# Editing a nanobody against the PKHD-type hydroxylase Tgr7_2199

The target is the Fe2OG dioxygenase domain of the PKHD-type hydroxylase Tgr7_2199 from Thioalkalivibrio sulfidiphilus.

Target sequence: KLSGAFFARYLPGMQYGAHVDDPVMGPEGGRYRTDVSVTVFIGEPQSYEGGELVVETDFGEQQVKLPAGHAVIYPSSSLHRVSPVTGGERLVAVAWAES

Starting nanobody, numbered sequentially rather than by an antibody scheme: QVQLQESGGGLVQAGGSLRLSCTTSGLTSDDVLLSWFRQAPGEEREFVGAIIVAVDDTDYADSVKGRFTISRDNAKNTFYLQMNSLKTEDTAVYYCAAFDFSEYGVLYLPFYWGQGTQVTVSS

In silico complex, binder last:
């Protein structure tokens, strides 16, 4: 079940530092669980520079920069970041789901 | 099985309009991203626009904002791309695609893709 979703655009100079996602999101009275994080890649990887999603997994650090039309799904409790975008535009849809 | 099929492509004069349709099957909920992409010969595939169905939110490439609009007819399991004020640089094969957010337990999921429909804009 989808808990929240939006499009995210990263222009050159933008990044997102290492963090975990909030385990419960939304306003008071409308809060929801965020068990799973989803990043859906919309821009082609060769159309922007940098902007790798970096996720810590049980198998080590994984750099994720998928072709348009692919998504990665990972636990919201995983430490992750987005590397600086240095050219082009990184467009993704991000979403959270309850397991 | 999720399947998508585009239709409505063709030849159109610059400045004209065309509506593409994408008929979907196998999508079981509104937890989906429905999208349009295009690819001209010798070019990388380019995002055109998308809708996150559950929240009824859309986004478009800068090159098409204000000219292209996504809409849906849930009774027909169809979503559309209305293309107005067409330019020759809009010539491409247009693909519809879907991502089903409700699929869990798989680290990497691809979109489901249609086979494409040709749009040719003549001057």
């Amino acid at each position: 079940k989808l808990s929240g979703a939006f499009f995210a655009r990263y222009l050159p100079g933008m990044q997102y530092g290492a963090h975990v996602d909030d385990p419960v999101m939304g306003p008071e009275g409308g809060r929801y669980r965020t068990d799973v994080s989803v990043t859906v890649f919309i821009g082609e990887p060769q159309s922007y520079e940098g902007g790798e999603l970096v996720v810590e997994t049980d198998f080590g650090e994984q750099q994720v920069k998928l072709p348009a039309g692919h998504a990665v799904i990972y636990p919201s409790s995983s430490l992750h970041r987005v590397s600086p975008v240095t050219g082009g535009e990184r467009l993704v849809a991000v979403a959270w789901a309850e397991s | 099985q999720v399947q998508l099929q585009e239709s409505g492509g063709g030849l159109v004069q610059a400045g004209g309009s065309l509506r593409l349709s994408c008929t979907t099957s196998g999508l079981t909920s509104d937890d989906v991203l429905l999208s349009w992409f295009r690819q001209a010969p010798g070019e990388e595939r380019e995002f055109v626009g998308a809708i996150i169905v559950a929240v009824d939110d859309t986004d478009y490439a800068d090159s098409v904002k204000g000219r292209f609009t996504i809409s849906r007819d849930n009774a027909k399991n169809t979503f559309y791309l209305q293309m107005n004020s067409l330019k020759t640089e809009d010539t491409a094969v247009y693909y519809c695609a879907a991502f089903d957010f409700s699929e869990y337990g798989v680290l990497y999921l691809p979109f489901y893709w249609g086979q494409g429909t040709q749009v040719t804009v003549s001057s």

Every structure and binding effect described here is a computed prediction, not a measurement.

## Step 1: Y104R

How is Y104R, in CDR3, expected to affect binding relative to the starting design?

Binding is likely improved. The binder's tyrosine rests against the target's V36, whereas arginine gives up that contact and hydrogen-bonds to the backbone of target E98. A long, flexible hydrogen-bond donor may suit this loop better than a ring suits the valine. Y104R is kept in the baseline, the design on which the next edit is made.

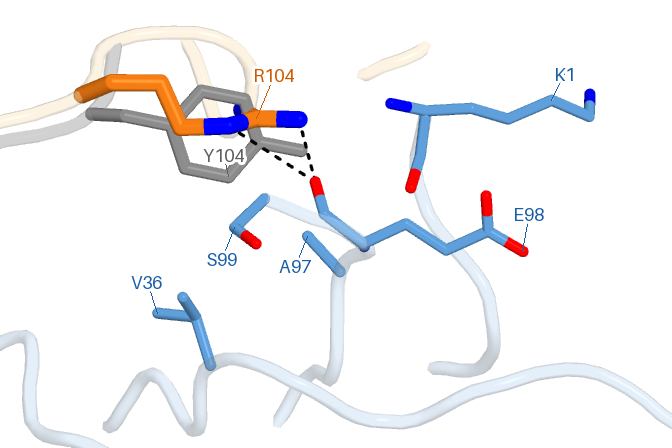
Y104R near target V36 and E98, with the old side chain in gray, the new one in orange and target residues in blue. Throughout, dashed lines are the polar contacts of just the one model drawn; the discussion ignores those that don't recur across predictions.

## Step 2: D57N

If D57N is introduced in CDR2, does predicted binding go down?

No, it holds steady. The aspartate only grazes the target's F7, and asparagine brushes F6 and F7 just as lightly. With so little contact, the charge seems to matter little. The baseline keeps D57.

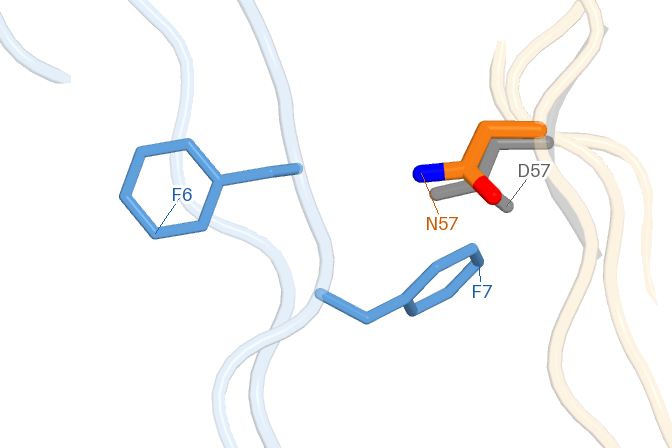
D57N beside target F6 and F7.

## Step 3: L109I

Does L109I, in CDR3, make the nanobody a weaker binder?

No, it is predicted to be a stronger one. Both residues form a backbone hydrogen bond with target A71 and lean on target I73. Elsewhere, the binder's D31 loses its hydrogen bond to the backbone of target L2.

These contacts do not explain the gain. One possibility is that isoleucine, whose β-branching favors an extended backbone, helps CDR3 lie along the target's strand. L109I joins the baseline.

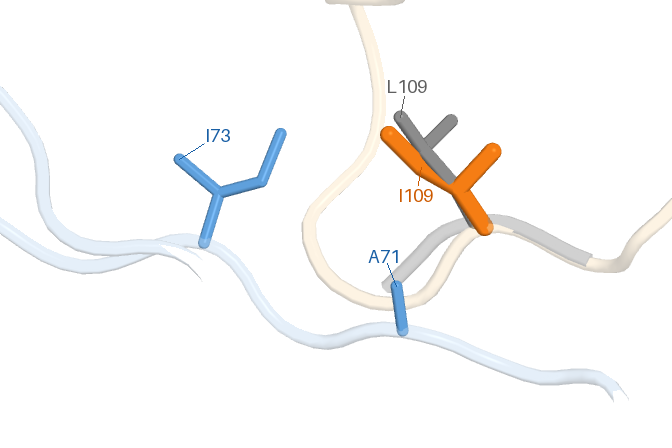
L109I with target A71 and I73.

## Step 4: Y108I

Does Y108I, in CDR3, make this a better binder?

No, modelled binding is about the same. Tyrosine covers the target's L66 and V72, while isoleucine reaches only L66, and the binder's L107 also loses touch with V72. That packing appears dispensable here. The baseline retains Y108.

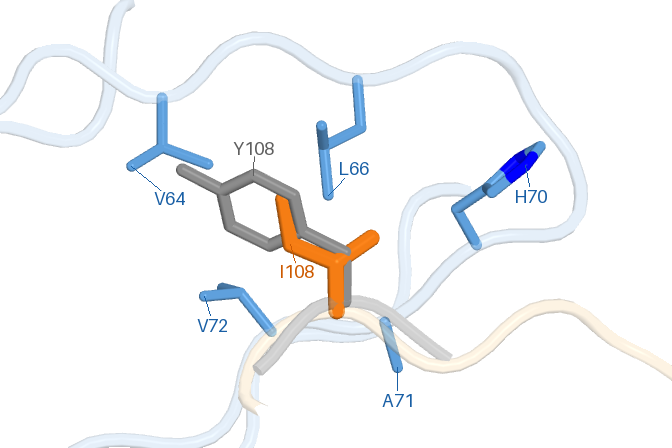
Y108I among target V64, L66 and V72.

## Step 5: L107Y

Is L107Y, in CDR3, expected to improve, impair or maintain binding?

It likely maintains binding. Tyrosine preserves the leucine's contact with target V72 and its backbone pairing with I73, and adds packing against the target's Q62 and I73. Covering more surface brings no evident benefit, so the edit is not carried forward.

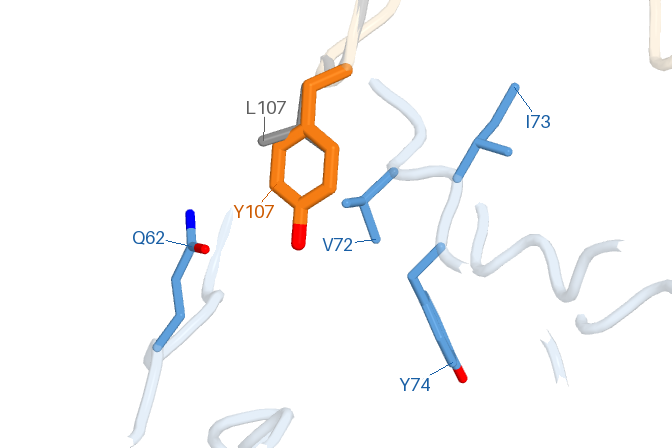
L107Y alongside target Q62, V72 and I73.

## Step 6: D31I

Does D31I, in CDR1, make the binder stick better to the target?

No, it makes predicted binding worse. Isoleucine touches target L2 as aspartate does, and the binder's L33 and D59 gain contacts with target I42 and L91, respectively. Nothing in these contacts accounts for the decline, although a partly exposed site could favor a charged residue over a greasy one. D31 stays.

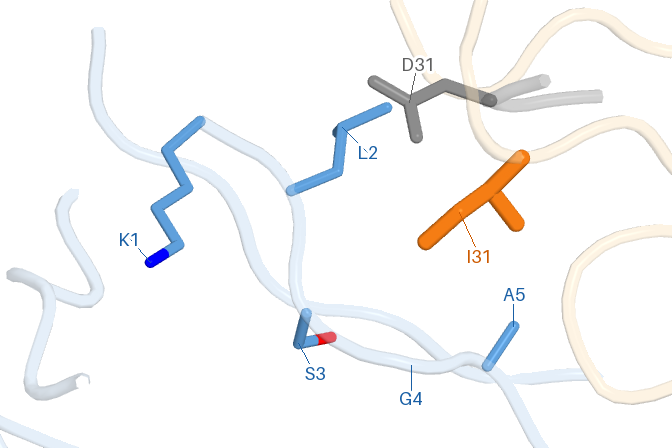
D31I beside the target's K1 through A5.

## Step 7: F111W

What is the expected outcome of F111W, in CDR3, relative to the baseline?

Binding is likely much impaired. Phenylalanine sits against the target's V40, G69 and H70, with its backbone hydrogen-bonded to that of G69. Tryptophan keeps all of this, reaches target I42 and adds a hydrogen bond to the G69 backbone. The binder's D31 also regains its bond to target L2, and binder L33 meets target V40.

The added contacts leave the large loss unexplained. Perhaps the bigger ring fits only at the cost of strain. The baseline keeps F111.

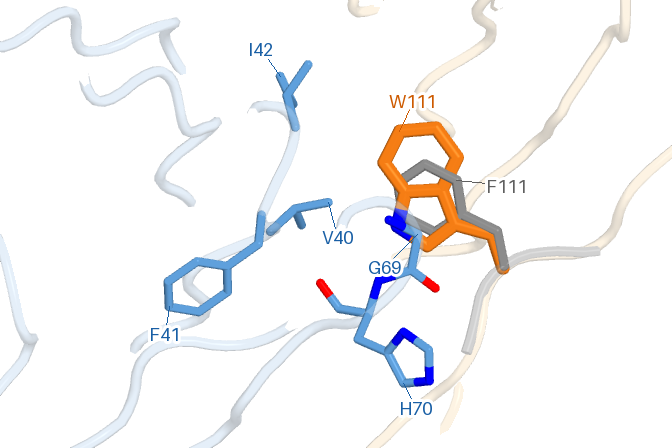
F111W with target V40, I42, G69 and H70.

## Step 8: Y108F

If Y108F is introduced in CDR3, does binding drop?

No, it is predicted to hold steady. Without the hydroxyl, the ring still lies on target L66 and V72 and now also touches V64. The hydroxyl seems to contribute little in this baseline, which remains unchanged.

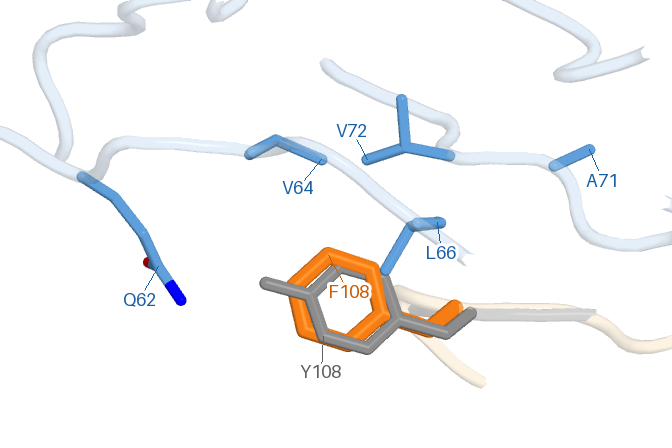
Y108F against target V64, L66 and V72.

## Step 9: D59M

Does D59M, in CDR2, weaken the binder's hold on the target?

No, computed binding is essentially unchanged. Aspartate contacts target F7 and forms a salt bridge with R9. Methionine keeps F7 but trades the bridge for nonpolar contact with target L91. The target's R9 loses its hydrogen bond to the backbone of binder Y60 and pairs with binder D62. These gains and losses plausibly cancel, and D59 is retained.

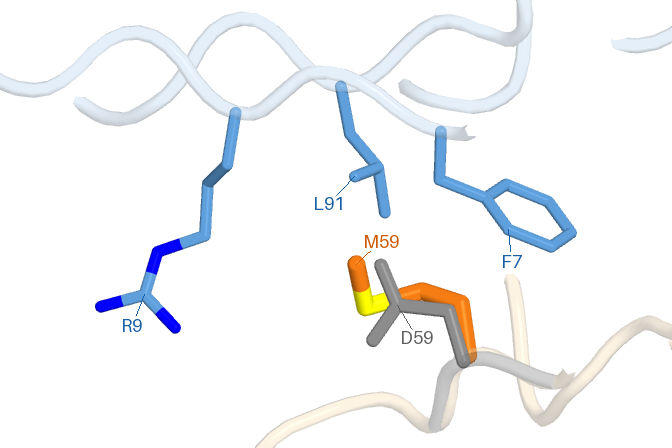
D59M with target F7, R9 and L91.

## Step 10: I51L

Does I51L, in CDR2, make the nanobody a better binder?

No, the prediction is much the same. Either isomer makes only glancing contact with target F7, so moving the side chain's branch probably changes little at the interface. The baseline keeps I51.

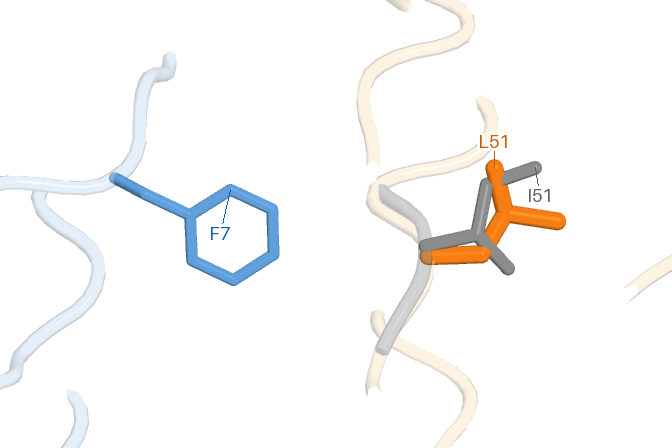
I51L near target F7.

## Step 11: F99Y

Would F99Y, in CDR3, improve, impair or maintain binding?

It is predicted to impair binding. Both rings lie on the target's V38, V40 and A71, and the binder's D31 recovers its hydrogen bond to the backbone of target L2. The patch under the ring is nonpolar, so the likely cost is taking a hydroxyl out of water without giving it a partner on the target. F99 stays.

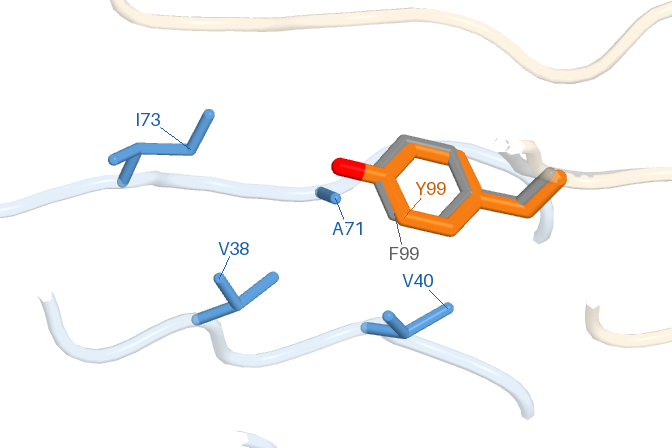
F99Y with target V38, V40, A71 and I73.

## Step 12: D57E

Does D57E, in CDR2, help the binder stick to the target?

No, modelled binding stays roughly where it is. The longer glutamate settles against target F7, which aspartate only skims. Binder V55 also meets target A5, and binder D31 bonds to the backbone of target L2. Together with D57N, this suggests a tolerant position. The edit is not kept.

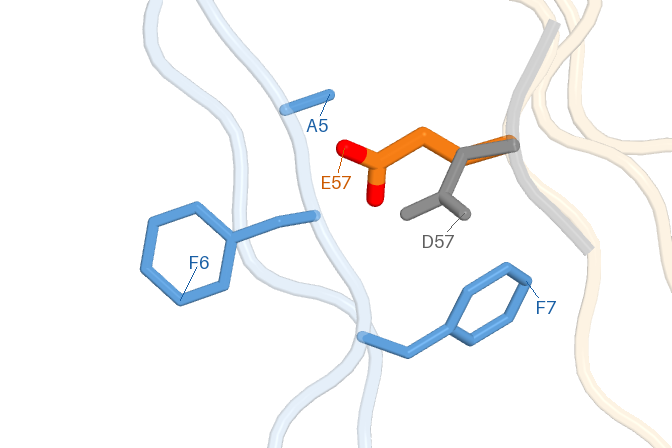
D57E beside target A5, F6 and F7.

## Step 13: L107Q

How is binding with L107Q, in CDR3, expected to compare with the baseline?

It is likely improved. Glutamine retains the leucine's contact with target V72 and its backbone pairing with I73, then adds hydrogen bonds to the target's Q62 and to the I73 backbone. The neighboring binder residue Y108 also gains a hydrogen bond to Q62.

An amide can both donate and accept hydrogen bonds, which may explain why it helps where the extra packing of L107Y does not. L107Q enters the baseline.

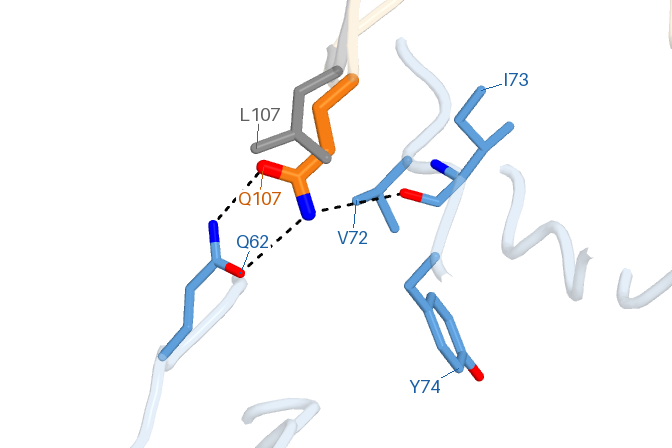
L107Q alongside target Q62, V72 and I73.

## Step 14: F99L

If F99L is introduced in CDR3, does predicted binding go down?

Yes, it drops sharply. Leucine still touches target V40 and A71 but falls short of V38. The binder's Q107 and F111 lose their packing with target V72 and H70, respectively. New contacts from binder D31 to target K1 and the L2 backbone, and from binder R104 to target I73, do not compensate. The smaller side chain probably underfills the hydrophobic patch, and the baseline keeps F99.

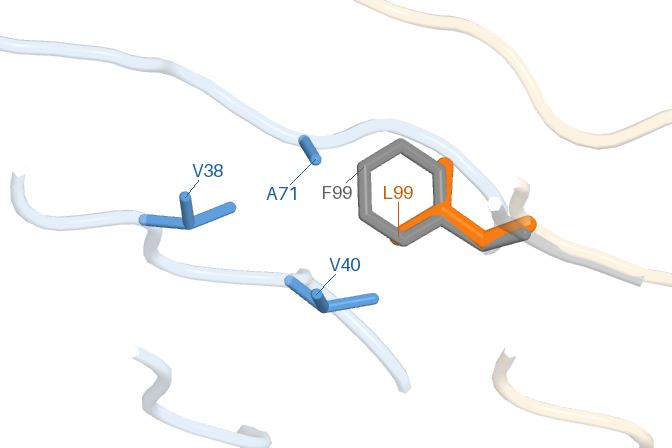
F99L with target V38, V40 and A71.

## Step 15: F99A

Does F99A, at the same CDR3 position, make this a weaker binder?

Yes, it is predicted to be far weaker. Alanine keeps no stable contact with the target, giving up V38, V40 and A71. Binder F101 also loses target A95, and binder Y108 loses target Q62 and V72. Meanwhile, binder D31 gains contact with target K1 and the L2 backbone, and binder D57 with target F7.

As with leucine, the losses spread along CDR3, suggesting that the phenyl ring also helps position the loop. F99 remains.

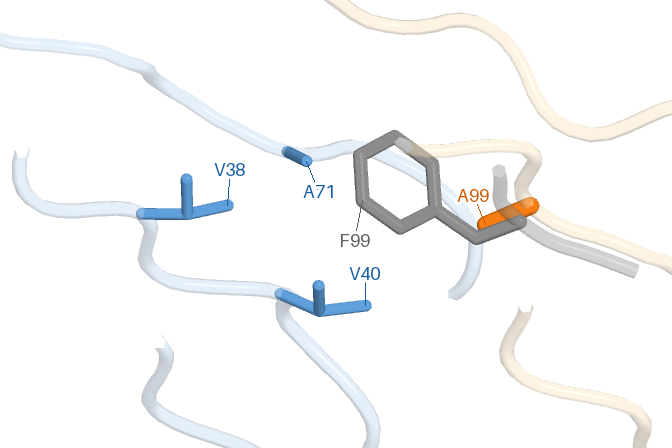
F99A with target V38, V40 and A71.

## Step 16: F111V

Does F111V, in CDR3, make a better binder?

No, the prediction is for a far worse one. The variant cannot be placed reliably on the target, so its contacts are unknown. Valine may be too short to replace the ring against target V40, G69 and H70. Taken with F111W, this points to a narrow size preference. The baseline retains F111.

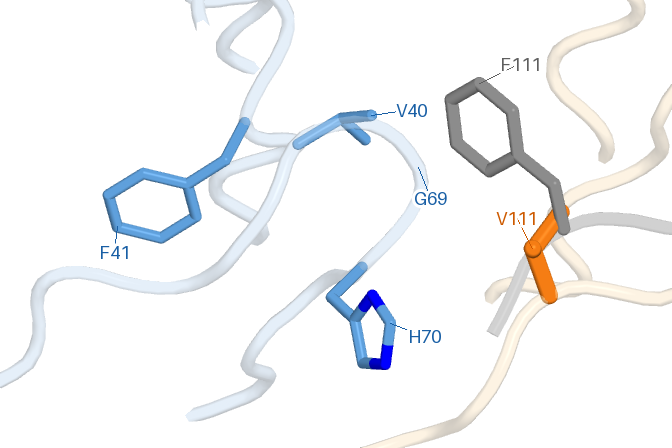
F111V with target V40, G69 and H70.

## Step 17: V106G

Is V106G, in CDR3, likely to improve, impair or maintain binding?

It is expected to maintain binding. Valine hardly reaches target I73, and the same is true of glycine. The side chain appears to add little, and the extra backbone freedom carries no evident penalty. V106 stays in the baseline.

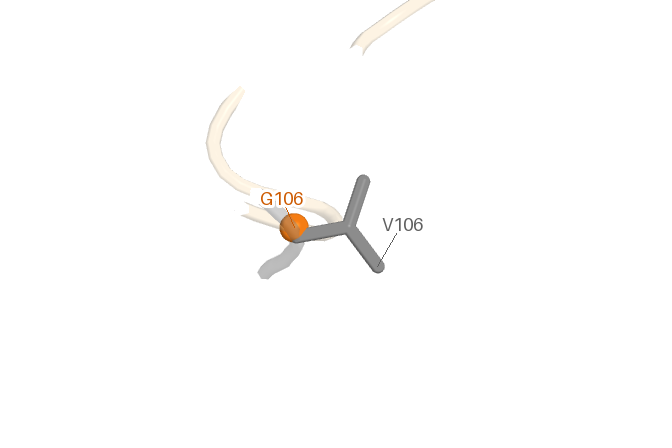
V106G, with no target residue close enough to be drawn.

## Step 18: D31F

Does D31F, in CDR1, make the binder stick better?

No, computed binding gets worse. The ring keeps the aspartate's contact with target L2 and extends to S3, A5 and A95. However, binder F101 loses contact with L2, and binder R104 loses its hydrogen bond to target E98.

The ring may compete with CDR3 for space. Since D31I also fares worse without those losses, removal of the polar carboxylate is a more plausible shared cause. D31 is retained.

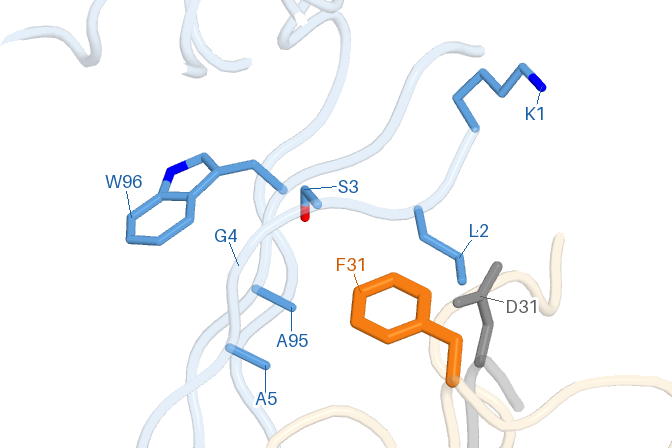
D31F among target L2, S3, A5 and A95.

## Step 19: I51L

What outcome is expected from I51L, in CDR2, now that the baseline includes L107Q?

Binding is likely comparable to the baseline. Both side chains again only brush target F7, and the change in CDR3 does not appear to alter this position's tolerance. I51 stays.

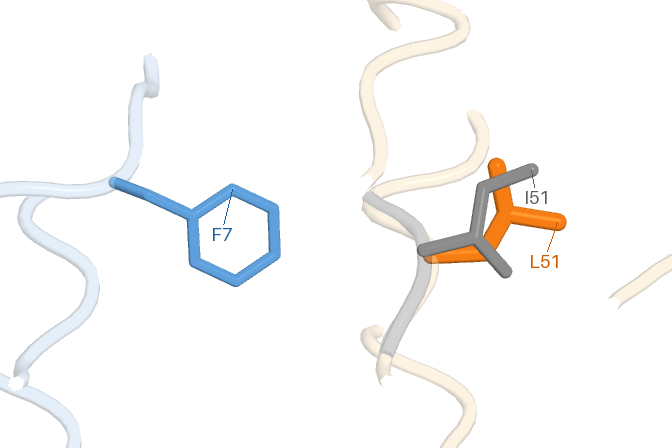
I51L beside target F7.

## The final design and what the target favors

The best design carries Y104R/L107Q/L109I. It is predicted to bind far better than the starting nanobody, and its interface is modelled with confidence.

Final sequence: QVQLQESGGGLVQAGGSLRLSCTTSGLTSDDVLLSWFRQAPGEEREFVGAIIVAVDDTDYADSVKGRFTISRDNAKNTFYLQMNSLKTEDTAVYYCAAFDFSERGVQYIPFYWGQGTQVTVSS

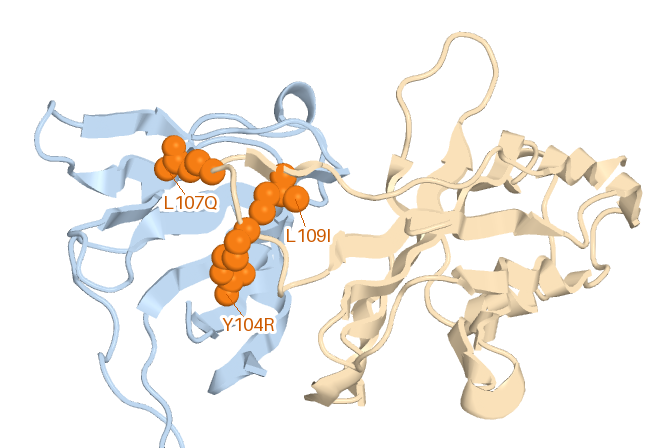
The whole final complex, with the target in pale blue, the binder in pale orange and the side chains changed by Y104R/L107Q/L109I as orange spheres.

The predictions favor a CDR3 that covers the target's nonpolar strand surface with closely fitting rings. Binder F99 lies on target V38, V40 and A71, and binder F111 on target V40, G69 and H70. Phenylalanine outperforms every replacement tried at either position. Binder F101 shares this surface, though no step tests it.

They also favor backbone pairing from binder positions 107, 109 and 111 to target I73, A71 and G69. The preferred side chains nearby are a β-branched isoleucine at 109, a glutamine at 107 that bonds to target Q62, and an arginine at 104 that reaches the backbone of target E98.

Outside CDR3, binder L33, A50, I52 and D59 gather around target F7. In the framework, binder F47 meets target I42 and L91, and binder R45 forms a salt bridge with the target's E44. Of these binder residues, only D59 is tested. Positions 51, 57, 59, 106 and 108 accept the edits tried without clear benefit, although the edits at 108 precede its hydrogen bond to target Q62.

The predictions argue against shrinking either F99 or F111, adding a hydroxyl at 99, enlarging the ring at 111, or replacing binder D31 with a bulky hydrophobic residue. Extra contact alone is a poor guide: they favor well-fitted phenyl rings on the nonpolar surface, flanked by polar side chains that have hydrogen-bond partners.